# Editing a nanobody against a Salinibacter PIN domain protein

The target was a PIN domain-containing protein from Salinibacter, and the binder a 117-residue nanobody.

Target sequence: MASSSSGKPRSPGPTGIPDPPPNPSRRENEPVLDTMVLQAFGFGHPEGIETLLRVLQVQRARFPAEVYNDETLPLPQDDEDLSELALGLNYAERQIRTRPRVEAERFESWIDNASQLQEHLRGGTLEIDPLRTEELPEREDLTETYGIGRGEAACLVLAQRRGAPAVFVSADQEACEVADEIGIPRTTIRDLLERWVDIFSPPVEDFDAMIEGLRRARFDPGKDFVAPLRETLS

Starting binder: EVQLVESGGGLVQTGGSLRLSCTASGSSIENMATGWYRQVPGTQYELVAGITRVGRLNYEDSVKGRFTISRDNAKNTLYLQMNSLKPEDTGMYYCAGLETVTLTVSWGQGTQVTVSS

Co-folded model of the target and the binder:
Amino acid sequence: MASSSSGKPRSPGPTGIPDPPPNPSRRENEPVLDTMVLQAFGFGHPEGIETLLRVLQVQRARFPAEVYNDETLPLPQDDEDLSELALGLNYAERQIRTRPRVEAERFESWIDNASQLQEHLRGGTLEIDPLRTEELPEREDLTETYGIGRGEAACLVLAQRRGAPAVFVSADQEACEVADEIGIPRTTIRDLLERWVDIFSPPVEDFDAMIEGLRRARFDPGKDFVAPLRETLS
Amino acid sequence: EVQLVESGGGLVQTGGSLRLSCTASGSSIENMATGWYRQVPGTQYELVAGITRVGRLNYEDSVKGRFTISRDNAKNTLYLQMNSLKPEDTGMYYCAGLETVTLTVSWGQGTQVTVSS
């Protein structure tokens, strides 16, 4: 991403272009994705992230470095833990080495599917938007006051900095309750699945493949939720 | 369809004041997350002041104590009172709002604020 664009002070890409200025005709929200959302769609299905962006009707989604840092090696930092999704990838790699082949197949699929995350980061359709140093105390306040995870707290701080267009995207009911309490707009994976069916009417086989993918990535929407939604598809 | 229309920009001397207004139609502003943004040409936009659906306020550090965001639900209007203006406050100011049910964002057309020495 150190794309070779000139010495201008901005991030390159393929999206080495800075955020576009506000456009009165543009209706896109600015999604901020938590760890489980990236895991479910990024590990579960090879087109999971593309589908997520299409359902949200956006060209780009963001997340703080606590959720995922795309570097393959640990950074030399005194107090920084690995990002939450990087820990998940390390876990999957360990399972592949230690489990019988039948069980390892799922974790191999996670690793294979996760290559899409780097492709989307390179393409600029996913962006790491790190918290600023002065924002770290608020991240800590949220974790201490509400008992939510560091990744979730970082997402809420980022959404607060981005302002009115920002939408917190989560799978965690407790984190969503915090978002509601502090006034950050939010949506959930289940809401997005309803949106996908209602707006896009996907072929039922595409819906089934995505649901199975999400389950394999450890997000089960529940059959009482899935069955009625599936029935509305031909 | 939600529409946002800004007014109140203009040319003002350092130390002066302006009040920006943003009137919404097509939806009630109290059901939206809203804010004021500004852009210096050639840069990204930045949040100047925001007000959440529950009334929490957020201000950029450089405007704290000088700018005040507010809303009048009866007039369906968001305001930005800008006092003690400085040349570095010069820019195009936009209001934005998000309808939480549809996840749809609306932006106003922008209003120019120019602060001269």
């Amino acid at each position: 991403m150190a794309s070779s664009s000139s010495g201008k002070p901005r991030s390159p890409g393929p999206t080495g272009i800075p955020d576009p200025p506000p456009n009165p005709s543009r209706r896109e929200n600015e999604p901020v994705l938590d760890t489980m959302v990236l895991q479910a769609f990024g590990f579960g299905h090879p087109e999971g992230i593309e589908t997520l962006l299409r359902v949200l009707q956006v060209q780009r989604a963001r997340f703080p470095a606590e959720v995922y840092n795309d570097e393959t090696l640990p950074l030399p930092q005194d107090d920084e833990d690995l990002s939450e999704l990087a820990l998940g990838l390390n876990y999957a790699e360990r399972q592949i080495r230690t489990r019988p082949r039948v069980e390892a197949e799922r974790f191999e699929s996670w690793i294979d599917n996760a290559s899409q995350l780097q492709e989307h980061l390179r393409g600029g359709t996913l962006e790491i938007d790190p918290l600023r140093t002065e924002e770290l105390p608020e991240r800590e306040d949220l974790t201490e006051t509400y008992g939510i995870g560091r990744g979730e707290a970082a997402c809420l701080v980022l959404a607060q900095r981005r302002g009115a267009p920002a939408v917190f995207v989560s799978a965690d009911q407790e984190a969503c309750e915090v978002a509601d309490e502090i006034g950050i707009p939010r949506t959930t994976i289940r809401d997005l699945l309803e949106r996908w069916v209602d707006i896009f009417s996907p072929p039922v086989e595409d819906f089934d493949a995505m649901i199975e993918g999400l389950r394999r990535a450890r997000f089960d929407p529940g059959k009482d939720f899935v069955a009625p939604l599936r029935e509305t598809l031909s | 369809e939600v529409q946002l229309v800004e007014s109140g920009g203009g040319l003002v001397q350092t130390g002066g004041s302006l009040r920006l207004s943003c009137t919404a139609s097509g939806s009630s502003i109290e059901n939206m997350a809203t804010g004021w943004y500004r852009q210096v040409p050639g840069t990204q936009y930045e949040l100047v002041a925001g007000i959440t659906r529950v009334g929490r306020l957020n201000y950029e550090d450089s405007v704290k104590g000088r700018f005040t965001i507010s809303r009048d639900n009866a007039k369906n209007t968001l305001y930005l009172q800008m006092n003690s203006l400085k040349p570095e406050d010069t820019g195009m100011y936009y209001c934005a709002g998000l309808e939480t049910v549809t996840l749809t964002v609306s932006w106003g057309q922008g209003t120019q604020v120019t602060v001269s020495s």

Every structure, and every gain, loss or tie reported here, was computed rather than measured. Numbering is sequential along each chain, not by an antibody scheme.

The site centred on two target loops, G163–P165 and G183–P185, flanked by helices, short strands and the loop P22–N29. The starting binder's CDR1 and CDR2 faced the central loops, CDR3 reached across to target R27 and R195, and framework Y37 hydrogen-bonded to the backbone of target R162 and A164.

## Step 1: A96V+G97D

Binder A96 and G97, in CDR3, only grazed target A164. With A96V+G97D, recognition was predicted to deteriorate sharply. No reliable pose emerged. Added bulk or buried charge may have been responsible, but the edits were not separated.

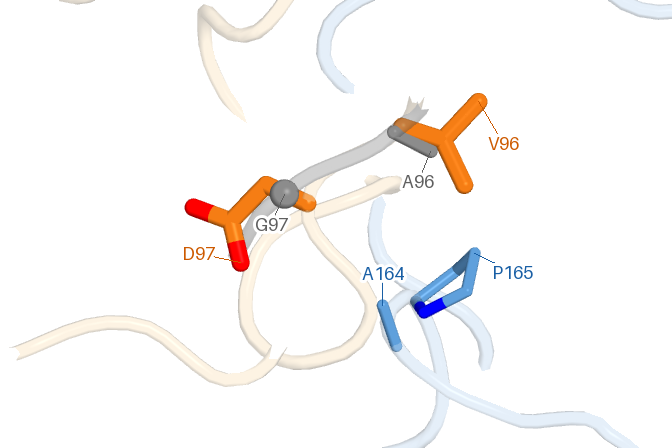
A96V+G97D overlaid on the earlier pose near target A164 and P165, with old side chains gray, new ones orange and target residues blue. Throughout, dashed lines are the polar contacts of just the one model drawn; some don't hold up in repeat predictions, and the text doesn't count them.

## Step 2: L98F+L103I

Binder L98 packed against target P165, V167 and P185, while L103 touched target V167 and T187 and hydrogen-bonded through its backbone to N29. Predicted affinity for L98F+L103I fell steeply, and the binder could not be placed with confidence. Both edits preserved hydrophobicity, suggesting that shape mattered.

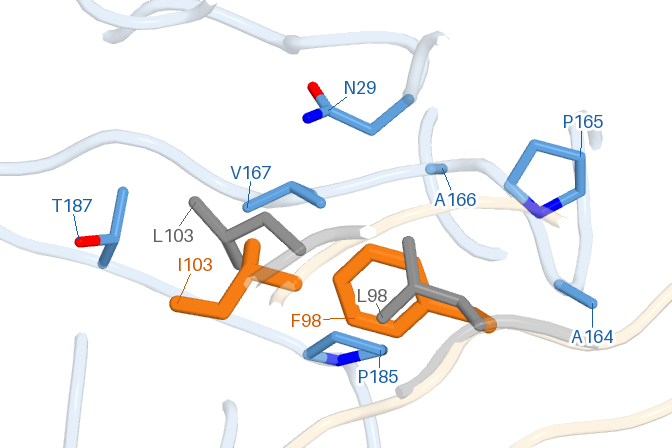
L98F+L103I overlaid on the earlier pose near target N29, P165, V167, P185 and T187.

## Step 3: T52N+L57T

In CDR2, T52 rested on target G183, and L57 had no lasting contact. The sequence containing T52N+L57T was modelled to bind more tightly and became the running best. N52 added a hydrogen bond to the backbone of target I182, while T57 stayed out of contact. The pose shifted, bringing binder V54 against target I182 but breaking binder V105's backbone bond to target R27. The new bond plausibly helped, though neither edit was tested alone.

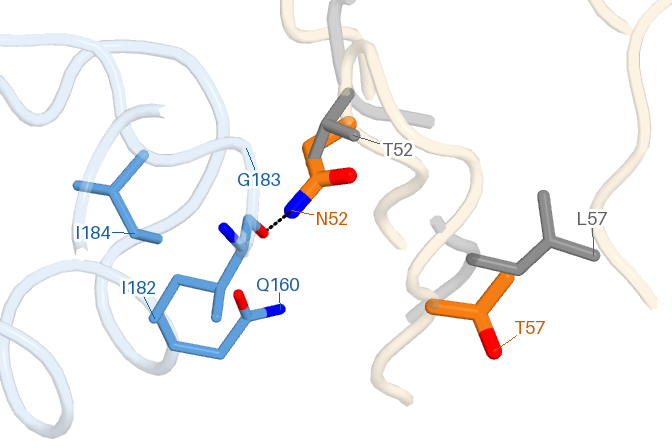
T52N+L57T near target Q160, I182 and G183.

## Step 4: A33Q

A33, in CDR1, lay against target A164 and P185. A33Q made a likely poorer binder than the running best. Yet glutamine hydrogen-bonded to the backbone of target G163, A164 and A166, and binder V105 recovered its bond to target R27. These contacts did not explain the loss.

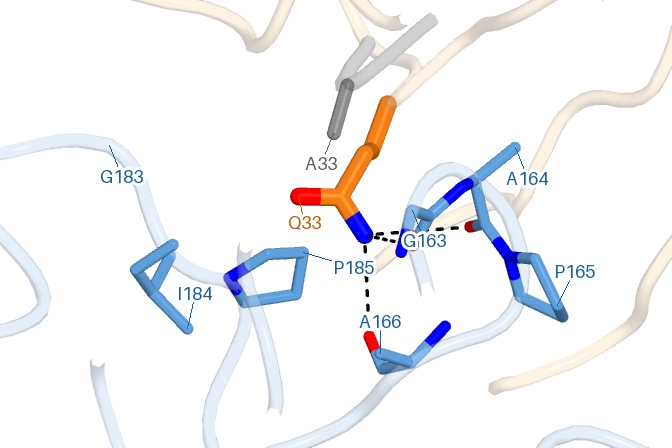
A33Q beside target G163–A166 and P185.

## Step 5: A33Q+R56I

Binder A33 again started against target A164 and P185, and R56 formed a salt bridge with target E138. Carrying A33Q+R56I, the binder was expected to bind less readily. In a shifted pose, Q33 made the same bonds and I56 packed on target I182. Losing the salt bridge may have cost something, but A33Q alone had already been unfavorable.

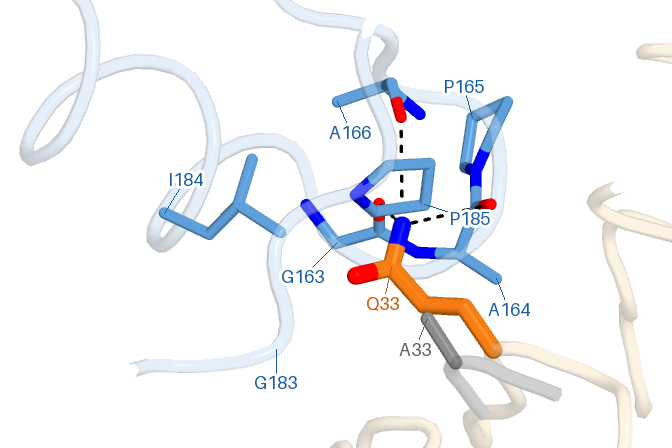
A33Q beside target G163–A166 and G183–P185.

## Step 6: T34S

Binder T34 made only glancing contact with target A164. Recognition was predicted to deteriorate with T34S. Serine touched that residue just as lightly, but the pose moved, so the missing methyl group may have acted indirectly.

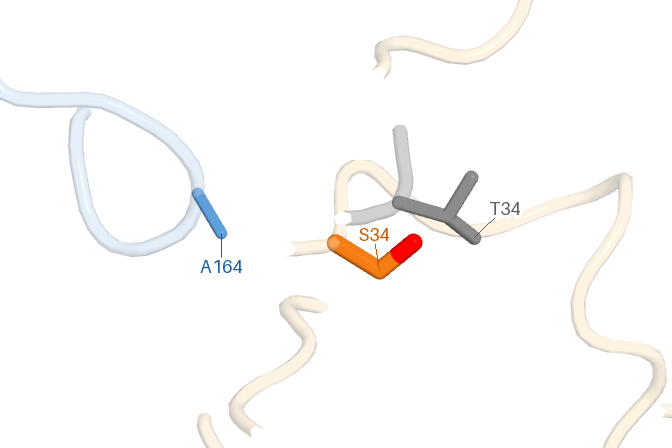
T34S near target A164.

## Step 7: V105E

V105, in CDR3, packed against target R27, E28, N29 and P165. Predicted affinity for V105E dropped greatly, leaving no dependable pose. A carboxylate is costly to bury, and this one may also have been repelled by target E28.

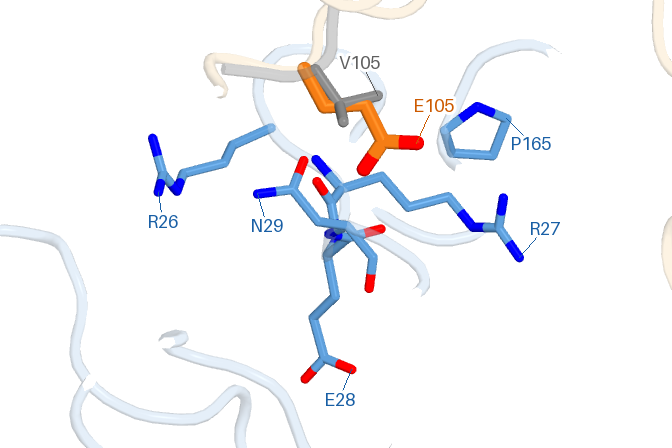
V105E with target R26–N29 and P165.

## Step 8: L98I

In the running best, L98 touched target P165 and P185. The L98I sequence was computed to bind more loosely. Isoleucine kept target P165 and gained A164 but lost P185. Branching nearer the backbone, it probably spanned the two prolines less well.

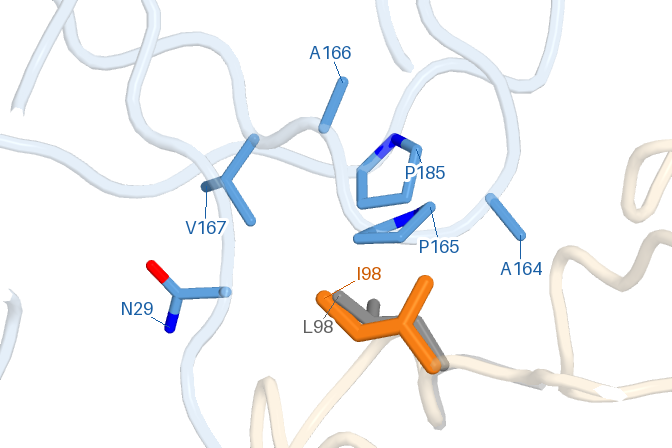
L98I among target A164, P165, V167 and P185.

## Step 9: V54E+N58L

Binder V54 packed on target I182 and G183, and N58 hydrogen-bonded to the backbone of target Q160. V54E+N58L gave a likely far poorer binder, with no trustworthy pose. Glutamate would lie near acidic target D180 and E181, and leucine's side chain cannot hydrogen-bond. Either could have contributed.

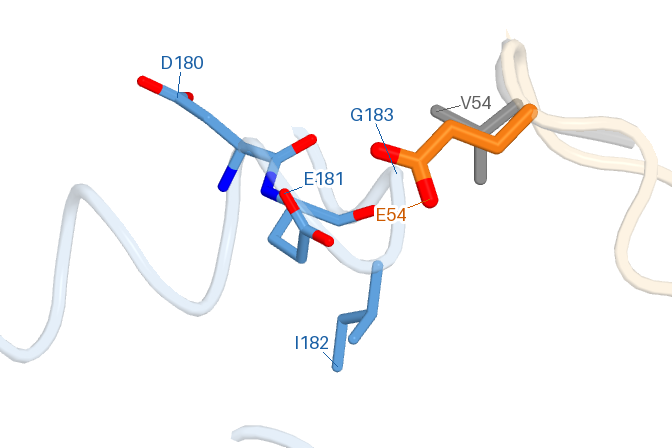
V54E overlaid on the earlier pose near target D180–G183.

## Step 10: G35A

Binder G35 just brushed target A164. With G35A, the binder was expected to engage less readily. Alanine added no real packing, and binder Y37 lost its bond to the backbone of target A164. Even a methyl group seemed to crowd this spot.

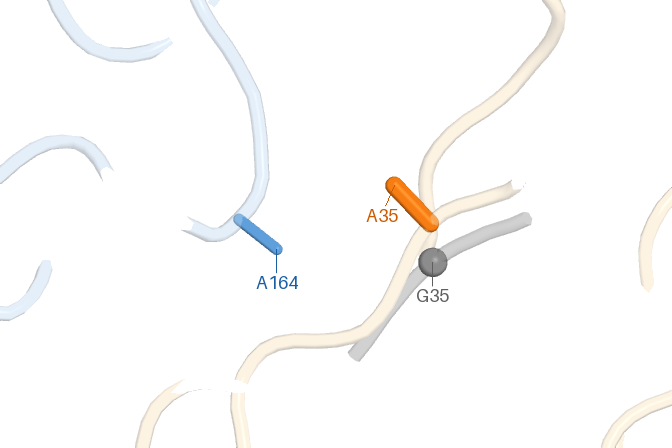
G35A near target A164.

## Step 11: A33Q+R53L

Binder A33 touched target A164 and P185, while R53 skimmed target D180 and G183. Recognition was predicted to improve with A33Q+R53L, which became the running best. Q33 again made its backbone-directed bonds. In a shifted pose, L53 packed on target G183 and P185 and formed a backbone-to-backbone bond with G183. Because A33Q alone had been unfavorable, leucine's fit to this nonpolar patch probably drove the gain, alone or together with glutamine.

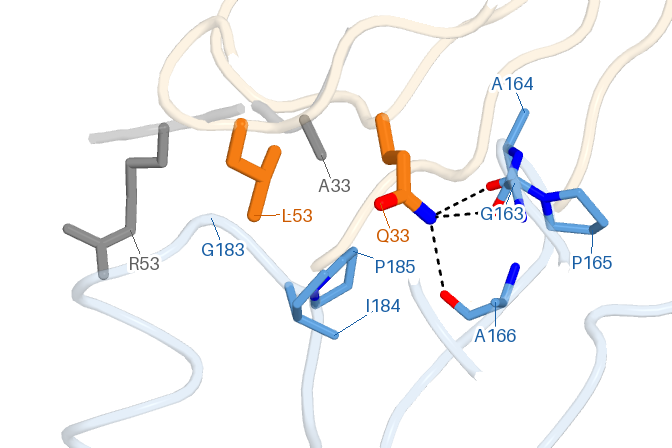
A33Q+R53L against target G163–A166 and G183–P185.

## Step 12: T104I

T104, in CDR3, held no steady contact with the target. Predicted affinity for T104I went up, and the edit was carried forward. Isoleucine packed on target R26, and binder L103 gained contact with target R195. Arginine's hydrocarbon stem may have offered a useful surface for the larger nonpolar side chain.

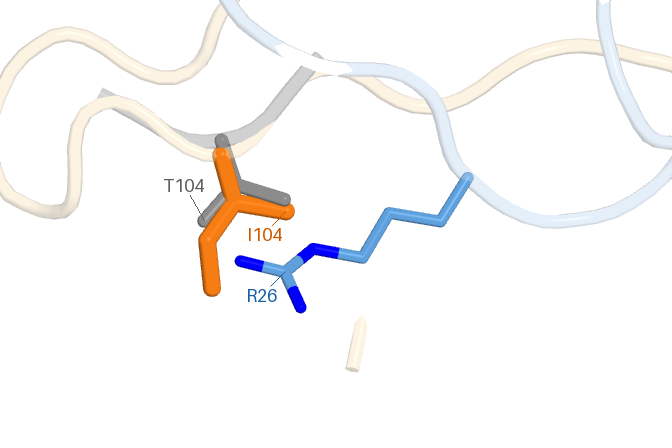
T104I beside target R26.

## Step 13: T34S

Binder T34 still only grazed target A164. This time the T34S sequence was modelled to bind about as tightly as the running best, and it was not kept. Serine's contact stayed marginal, and binder L103 lost target R195. The contrast with step 6 suggested that the effect depended on the surrounding sequence.

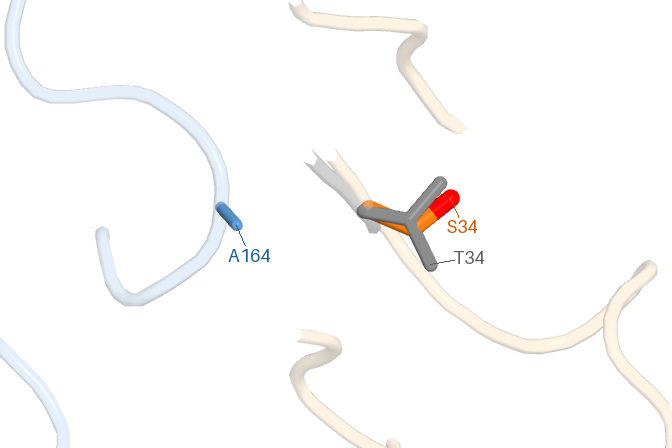
T34S next to target A164.

## Step 14: Q33A

Binder Q33 hydrogen-bonded to target G163, A164 and A166 and packed on A164 and P185. Q33A was likely on par with the running best, so glutamine stayed. Alanine retained that packing without the bonds, and several CDR3 contacts changed. Glutamine's bonds apparently brought little net benefit, pointing again to R53L as the source of the gain in step 11.

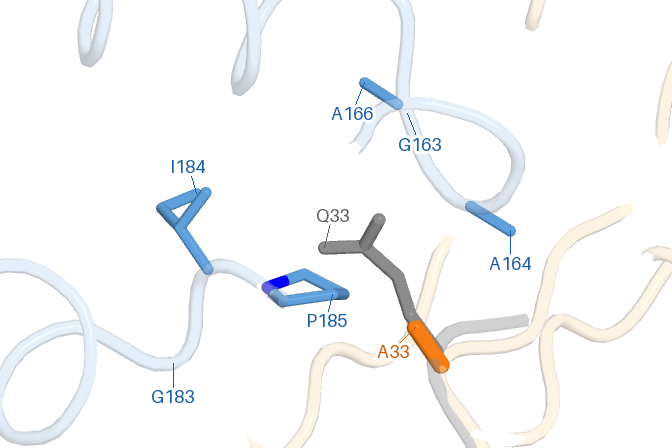
Q33A beside target G163, A164, A166 and P185.

## Step 15: L98I+T102Y

Binder L98 touched target P165, V167 and P185, and T102 hydrogen-bonded through its backbone to target R195. Bearing L98I+T102Y, the binder was expected to bind less readily. The pose shifted, and Y102 kept the bond, but I98 retained only target P165 and binder L103 lost target R195. This echoed step 8, although tyrosine's share remained unknown.

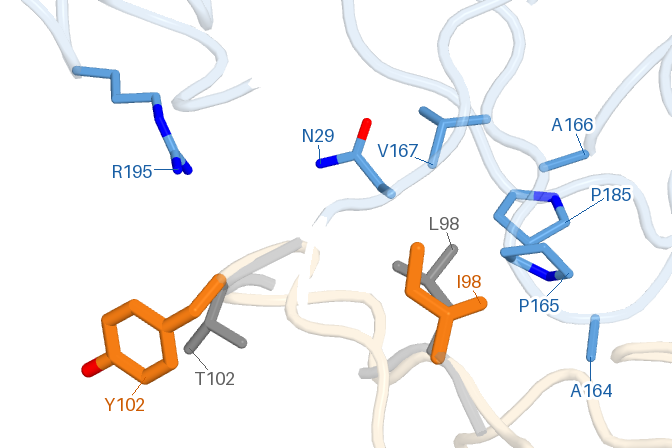
L98I+T102Y near target P165, V167, P185 and R195.

## Step 16: R56Y

Binder R56 now only skirted target I182. With R56Y, recognition was predicted to continue essentially unaltered, and the edit was not adopted. Tyrosine lightly touched target Q160, and binder L103 lost target R195. Position 56 seemed peripheral in this pose.

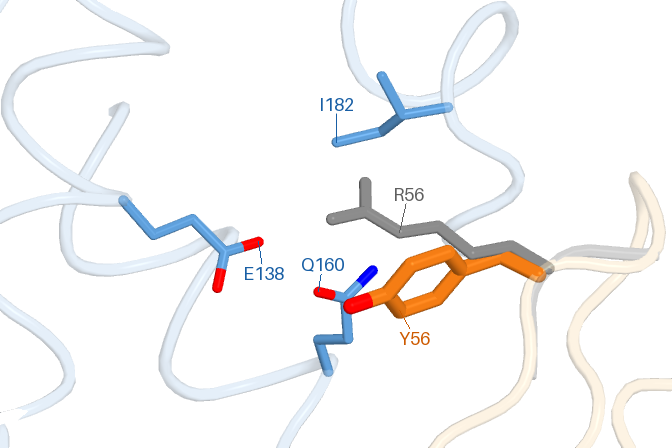
R56Y near target E138, Q160 and I182.

## The final design

The best design came from step 12 and carried A33Q+T52N+R53L+L57T+T104I. It was predicted to bind far better than the start, with a confidently modelled interface.

Final binder: EVQLVESGGGLVQTGGSLRLSCTASGSSIENMQTGWYRQVPGTQYELVAGINLVGRTNYEDSVKGRFTISRDNAKNTLYLQMNSLKPEDTGMYYCAGLETVTLIVSWGQGTQVTVSS

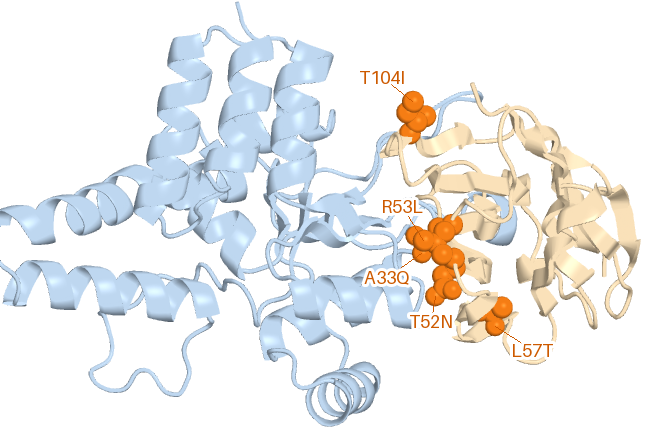
The final complex, with the target pale blue, the binder pale orange and side chains changed from the start as orange spheres.

## What this target wants from a binder

The predictions favored well-fitted aliphatic side chains: binder L98 across target P165, V167 and P185, L53 on target G183 and P185, I104 on target R26, and V105 against target R27–N29 and P165. Binder V54 and L103 extended this packing, although neither was tested alone.

Polar contacts went mainly to the target's backbone, with binder Y37 bonding to target R162 and A164, and binder N52 to target I182. Extra hydrogen bonds did not guarantee a predicted gain, since alanine served about as well as glutamine at binder position 33 in the final design.

The predictions argued against enlarging binder G35, replacing L98 with isoleucine or placing glutamate at 105. Paired edits also cast suspicion on acidic residues at binder positions 54 and 97 and on added bulk at 96 and 98.